The target is the bacterial small ribosomal subunit protein bS20.

Target sequence: MANTKSAIKRIKISERNRIRNRVRLGKIKFYTKQFLKFLNENNIEEAKKILPEVISAIDKAAQKGTLHKNTAARKKSKLMKLLNQKLSANLSS

Starting minibinder sequence: QPPHVTDAEDLALPDAEFERIRRRNRRHARRLTRQFVAASDPGSSMGAAILDTIADFDAIPGDDAND

Predicted starting complex, target first:
Amino acid sequence: MANTKSAIKRIKISERNRIRNRVRLGKIKFYTKQFLKFLNENNIEEAKKILPEVISAIDKAAQKGTLHKNTAARKKSKLMKLLNQKLSANLSS
Amino acid sequence: QPPHVTDAEDLALPDAEFERIRRRNRRHARRLTRQFVAASDPGSSMGAAILDTIADFDAIPGDDAND
Repeated sequence: MANTKSAIKRIKISERNRIRNRVRLGKIKFYTKQFLKFLNENNIEEAKKILPEVISAIDKAAQKGTLHKNTAARKKSKLMKLLNQKLSANLSS
Repeated sequence: QPPHVTDAEDLALPDAEFERIRRRNRRHARRLTRQFVAASDPGSSMGAAILDTIADFDAIPGDDAND
């Protein structure tokens, strides 16, 4: 028979983790959209300032198990490629 | 010797405060998505890349079933 005290503790830990995971995902989505807003406005200085915040949020999510590390690496690579694409377009002008 | 480090940031707030932050961030992110859709030119390569990135990040599961 399962230990009821252990089952209750596991449920509480799962609920706390679910809430924190949702906050981390929302933070990633919000900061990513802020970064993209700055790129779309050609505001490279603000885009460069916010990109570390986005990277940190993605890395924190991977550290805490909210994202698989391979997913996190792909998301970060995509953001860096977008910045490089914008920088290359600006140099060509 | 360095002290033990706990994730004090995650432990410092009640769950209700985390939910309030999540709702605020989701509301702001949805507003930004609508602004991008209205302002973006999907025919340009940069505009298409931005819209693709929004879709890719919005596909991350688990943050809210209703919102």

Every structure and outcome described here is a computational prediction, and none has been measured.

L11Y+I54R+D64A is predicted to be severely damaging. In the starting design, which serves as the initial template, binder Leu11 and Asp64 only graze the target, while Ile54 in helix 3 rests against target Leu36. The variant cannot be placed reliably on the target, so its contacts are unknown. An arginine would plausibly be unwelcome beside a leucine on such a basic surface, but its effect cannot be separated from those of the other mutations.

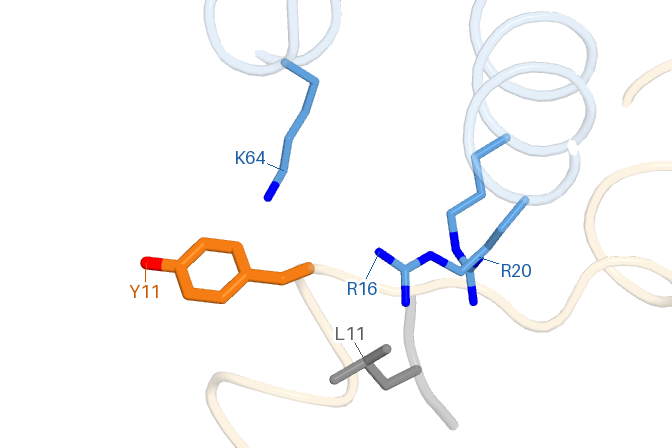
L11Y, overlaid on the template's pose near target Arg16, Arg20 and Lys64, with the old side chain in gray, the new one in orange and target residues in blue. In every panel, a dashed line is a polar contact in that particular model; the text counts only contacts that most of the models share.

With D7Q+M46Y+I60Q, the modelled interaction stays much the same. Binder Gln7 gives up the aspartate's salt bridges to target Lys60 and Lys64. Tyr46 loses the methionine's contact with target Leu39 but hydrogen-bonds to the backbone of target Leu82, and Gln60 trades target Lys29 and Lys75 for Leu67. Gains and losses may cancel, and the template is retained.

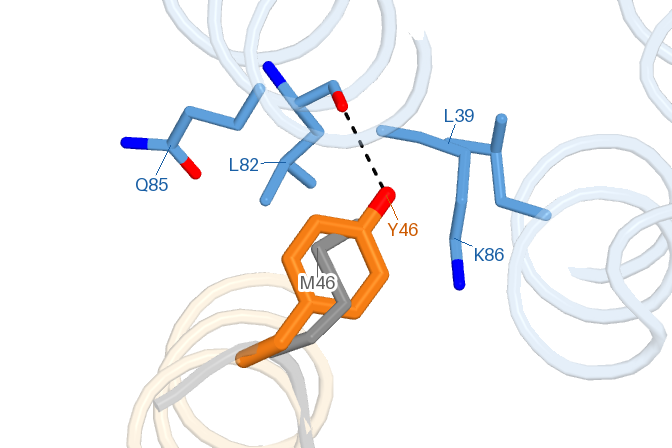
M46Y among target Leu39, Leu82, Gln85 and Lys86.

L13W+F18Y+A49M is expected neither to help nor to hurt, and is set aside. On the binder, Trp13 finds no lasting partner, Tyr18 keeps target Ile19 and Val23 while losing Arg20, and Met49 settles against target Leu82 and Gln85, which alanine scarcely reaches. Together, the larger side chains bring no evident benefit.

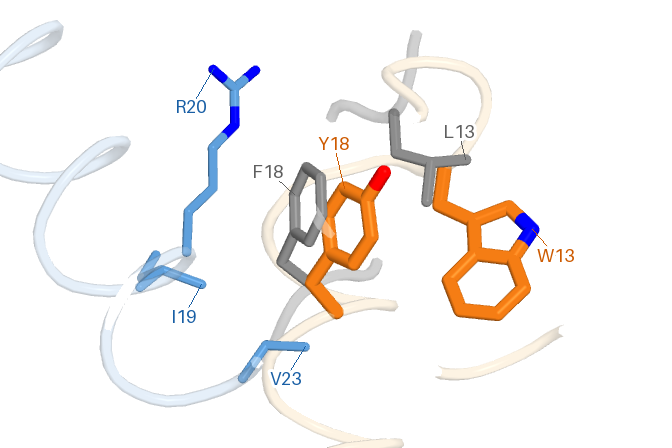
F18Y and L13W with target Ile19, Arg20 and Val23.

D63G is predicted to be tolerated, without gain. The binder's loop aspartate lies against target Arg22, Leu25 and Lys29 and forms a salt bridge with the lysine, whereas glycine only brushes the latter two. The bridge therefore seems dispensable, perhaps because water competes well for an ion pair on a loop. The template keeps Asp63.

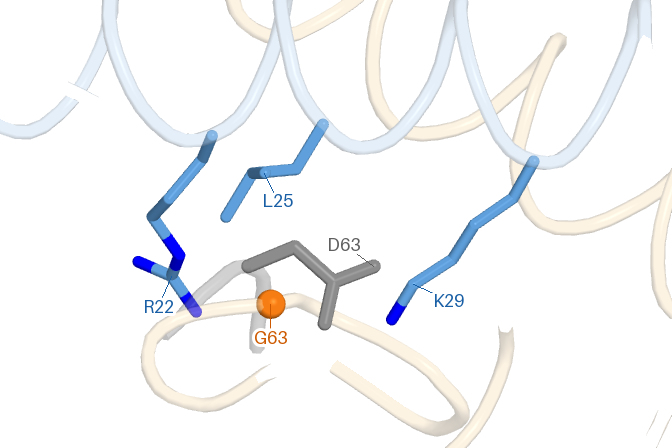
D63G beside target Arg22, Leu25 and Lys29.

F36I makes the modelled interaction much stronger. In binder helix 2, phenylalanine contacts target Lys33, Leu36, Lys37 and Asn40, and isoleucine retains the first three. Target Asn40 now hydrogen-bonds to binder Ser40, and binder Ala29 meets target Phe30, although a few contacts elsewhere disappear. A reasonable inference is that the aromatic ring is too bulky here and that a smaller side chain lets the helix sit better. This variant becomes the template.

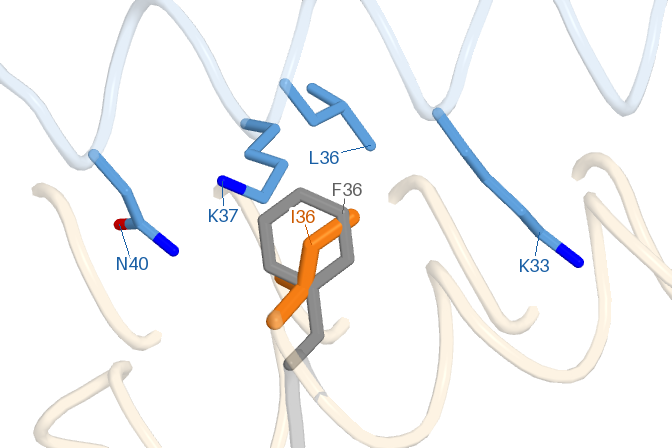
F36I with target Lys33, Leu36, Lys37 and Asn40.

D15L+F57I+D58L is expected to hurt badly and is not kept. In the template, binder Asp15 and Asp58 form salt bridges with target Arg20 and Lys33, respectively, and binder Phe57 nestles among target Ile28, Thr32, Ile58, Lys75 and Leu79. No dependable arrangement of the complex emerges for the variant. Underfilling that largely nonpolar pocket could be responsible, as could removing two acids that face a basic target.

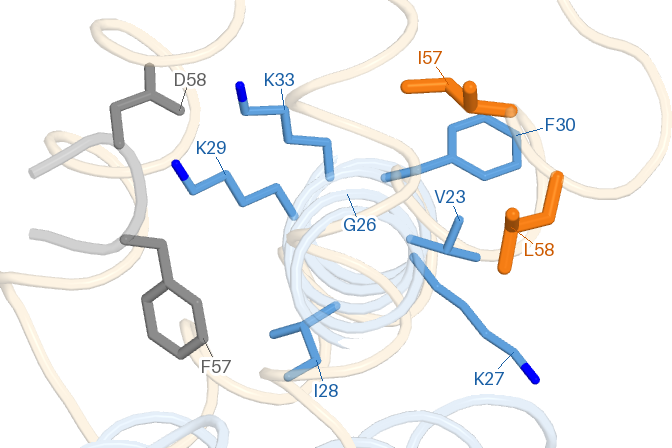
F57I and D58L, superimposed on the template's pose, near target residues including Ile28, Lys29, Phe30 and Lys33.

P3Q+L13W+A29K leaves predicted binding essentially unchanged. Binder position 3 has no stable contact before or after. Trp13 now reaches target Lys12 and Arg16, and binder Lys29 adds target Lys29 to the alanine's contact with Phe30, while binder Asn25 loses its hold on that ring. The added contacts yield no net advantage, so the template stands.

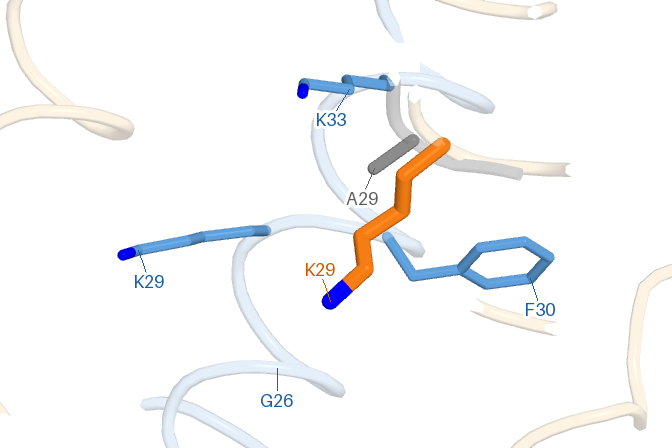
A29K near target Gly26, Lys29, Phe30 and Lys33.

The modelled interaction gets weaker with A29Y+S45T+D63Y, and the variant is dropped. Binder Tyr29 stays on target Phe30 and hydrogen-bonds to the backbone of Gly26. Thr45 loses the serine's hydrogen bond to target Gln85, and Tyr63 leaves target Lys29 for Arg22 and Gly26. Since D63G is tolerated, the missing salt bridge is unlikely to be the whole cause. The bulk of the tyrosines or the lost hydrogen bond may contribute.

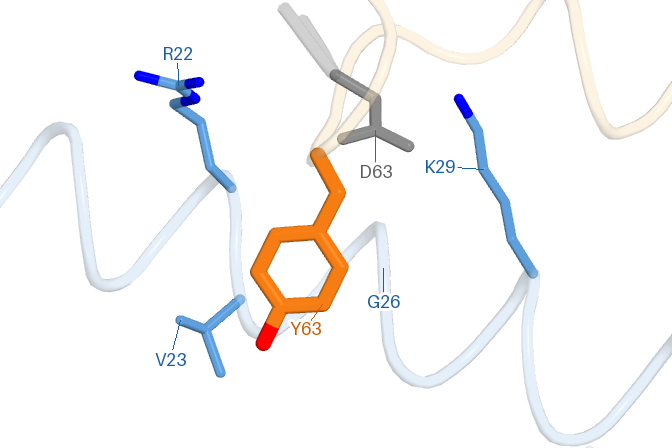
D63Y with target Arg22, Val23, Gly26 and Lys29.

N25Y is predicted to be advantageous. The asparagine in binder helix 2 touches only target Phe30, while tyrosine extends across Gly26, Lys27 and Phe30. Glycine leaves a shallow opening on a helix surface, which a flat ring probably covers well. The binder's N-terminus also engages, with Pro2 on target Phe30, Val5 on target Val23 and His4 hydrogen-bonded to target Tyr31, although the salt bridge of binder Asp63 lapses. N25Y joins F36I in the template.

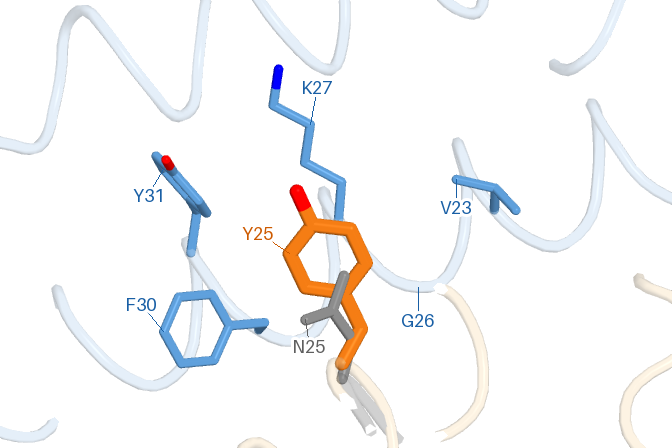
N25Y against target Gly26, Lys27 and Phe30, with Val23 and Tyr31 also drawn.

For F18L+I54L+I60T, the prediction is no appreciable change, and the template is kept. Binder Leu18 holds target Ile19 and Val23 but not Arg20, and Leu54 adds target Lys33 to the existing contact with Leu36. Thr60 exchanges packing against target Leu25 for a hydrogen bond to Lys75. Both leucines preserve the nonpolar character of their sites, which may be why they are accommodated.

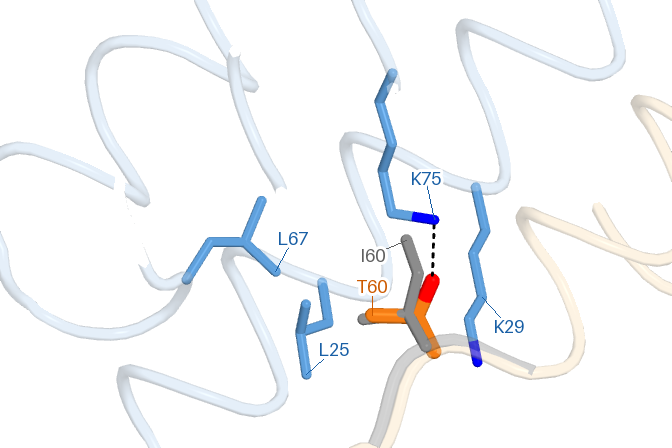
I60T among target Leu25, Lys29, Leu67 and Lys75.

D7E+D10I+F18L is expected to help. In binder helix 1, Glu7 keeps the salt bridge to target Arg24, loses the one to Lys64, and lies against Lys60 and Lys64. Ile10 surrenders the aspartate's bridge to target Arg24, but retains the backbone hydrogen bond to Arg20 and widens its packing from Arg20 to Val23 and Arg24. Binder Leu18 again contacts target Ile19 and Val23.

Arginine has a hydrocarbon stem, so this patch of two arginines and a valine may suit isoleucine better than an acid. No variant isolates D10I, however, and the gain belongs to the three mutations jointly. All enter the template.

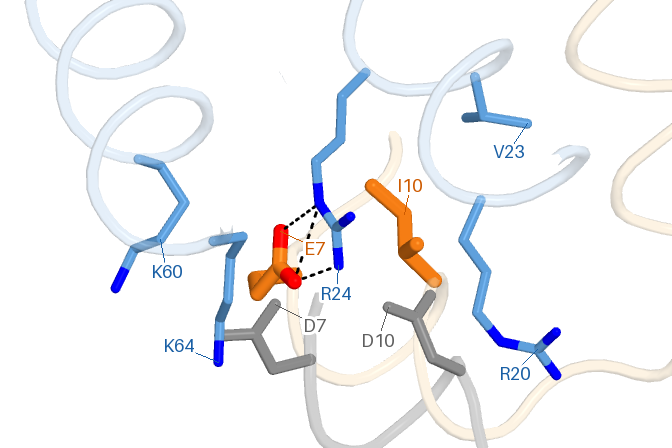
D10I and D7E with target Arg20, Val23, Arg24, Lys60 and Lys64.

Q35R has little effect on the modelled interaction and is not adopted. The glutamine in binder helix 2 leans on target Lys37, whereas arginine makes no persistent contact, possibly because the like charges avoid each other. The original contact appears to contribute little.

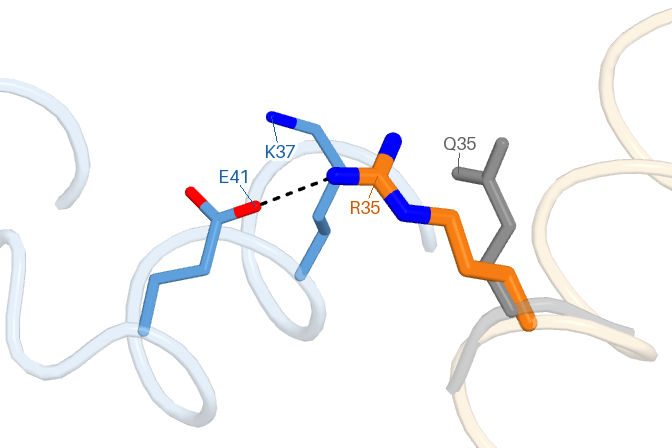
Q35R near target Lys37 and Glu41.

I36Q is predicted to be tolerated but no better than the template, which keeps isoleucine. Glutamine gives up packing against target Lys33 and Leu36, while maintaining contact with Lys37 and a hydrogen bond to Asn40. That a polar residue does about as well suggests that F36I owes more to removal of the ring than to the particular chemistry of isoleucine.

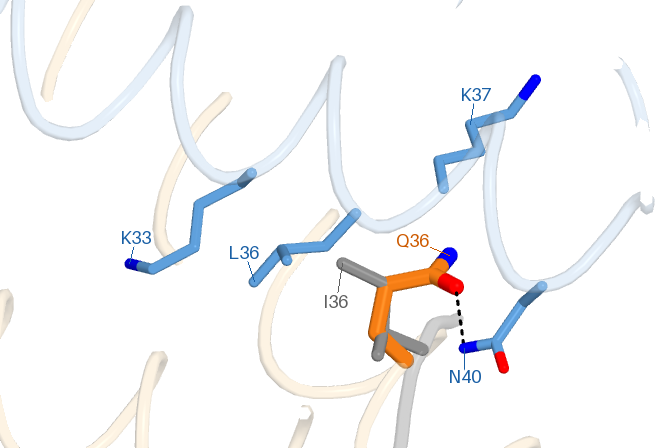
I36Q beside target Lys33, Leu36, Lys37 and Asn40.

Neither benefit nor harm is expected from E19Y. Glutamate and tyrosine at this position in binder helix 2 both touch target Ile19, and the ring acquires no further partner. Glu19 remains in the template.

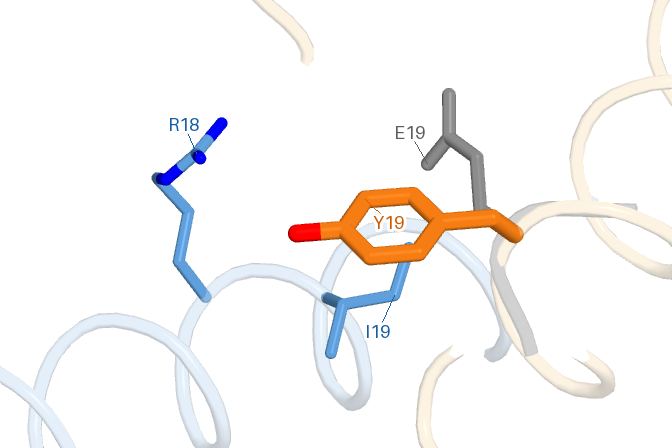
E19Y next to target Arg18 and Ile19.

After A29N, the modelled interaction is about as strong as before. The binder's asparagine adds hydrogen bonds to the backbone of target Gly26 and Phe30 and touches Lys29 as well as Phe30. Further along helix 2, binder Leu32 and Gln35 lose target Lys37, and binder Ile36 loses target Leu36. These changes may offset one another, and the alanine stays.

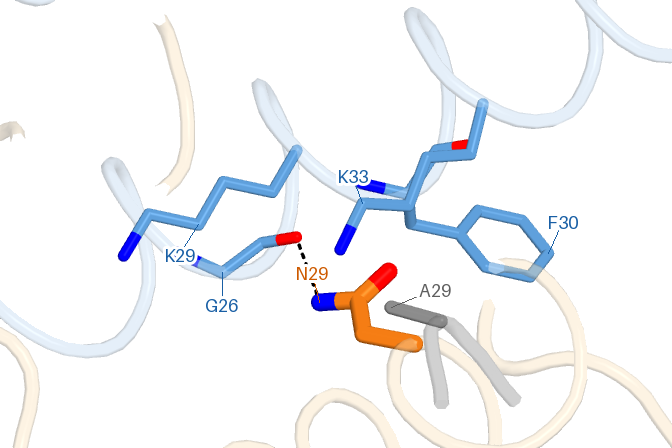
A29N with target Gly26, Lys29, Phe30 and Lys33.

V5I is predicted to be neutral and is not carried forward. Both residues in the binder's N-terminal loop make a backbone hydrogen bond to target Lys27, and isoleucine also reaches Val23. Binder His4 meanwhile trades its hydrogen bond to target Tyr31 for packing, and binder Ile50 changes partners, so contacts seem merely to be redistributed.

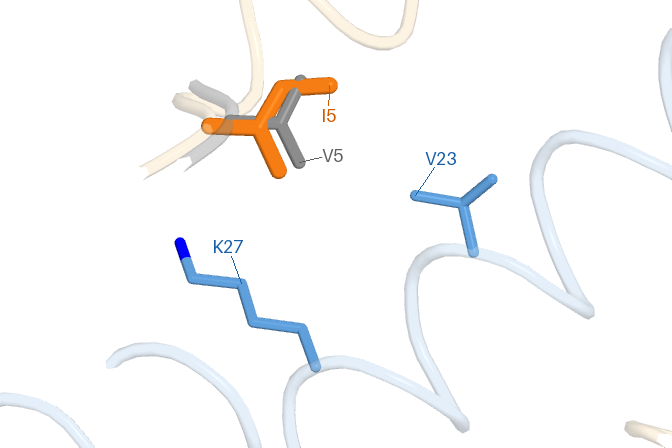
V5I beside target Val23 and Lys27.

I60Q is expected to make little difference, leaving the template as it is. The binder's glutamine keeps target Leu25 and Lys75, adds Leu67, and hydrogen-bonds to Lys75 in place of the backbone bond to Lys29. Binder Asp56 loses its salt bridge to target Lys75, which suggests that one polar partner simply replaces another.

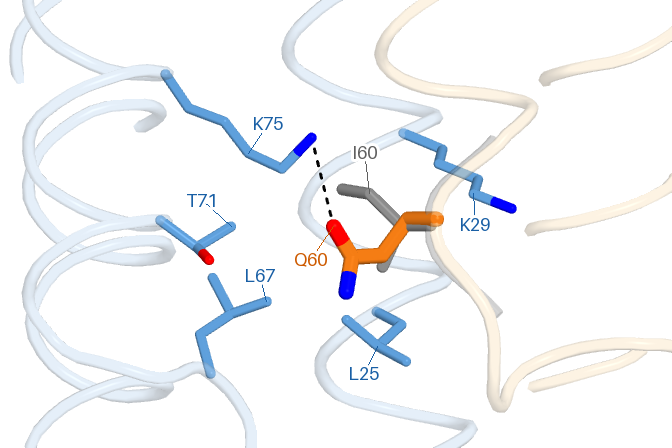
I60Q among target Leu25, Lys29, Leu67, Thr71 and Lys75.

The best design overall is D7E+D10I+F18L+N25Y+F36I, which has a confidently modelled interface and is predicted to bind far better than the starting design.

Final sequence: QPPHVTEAEILALPDAELERIRRRYRRHARRLTRQIVAASDPGSSMGAAILDTIADFDAIPGDDAND

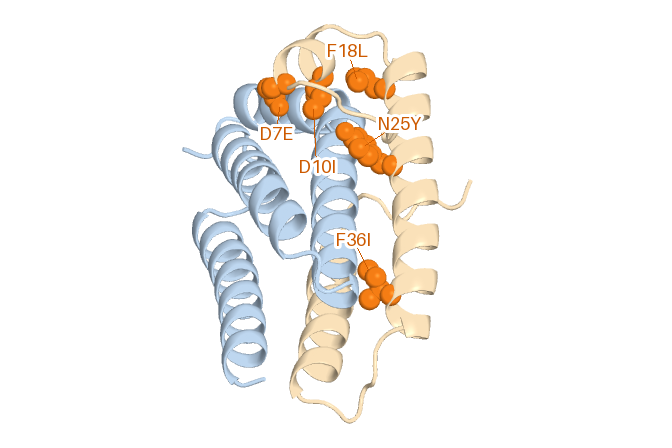
The whole final complex, with the target in pale blue, the binder in pale orange and side chains that differ from the start as orange spheres.

The predictions favor a binder that covers the nonpolar patches of this basic, helical target and places acids beside them. The clearest preferences lie in binder helix 2: tyrosine at position 25, over target Gly26, Lys27 and Phe30, and a medium-sized, nonaromatic residue such as isoleucine or glutamine at position 36. Binder Glu7, Ile10 and Leu18 are favored as a group around target Ile19, Arg20, Val23 and Arg24. In helix 3, the best models keep Phe57 in its pocket, an aliphatic residue at position 54 against target Leu36, and aspartates at 52, 56 and 58 facing target lysines and arginine, although none of these is tested alone.

Binder positions 5, 19, 35 and 60 accept the substitutions tried without predicted gain, as do position 29 with lysine or asparagine and position 63 with glycine. The predictions argue against phenylalanine at 36. Less directly, because the evidence comes from combined mutations, they also disfavor arginine at 54, shrinking Phe57 while removing the acids at 15 and 58, and tyrosines at 29 and 63 together with threonine at 45.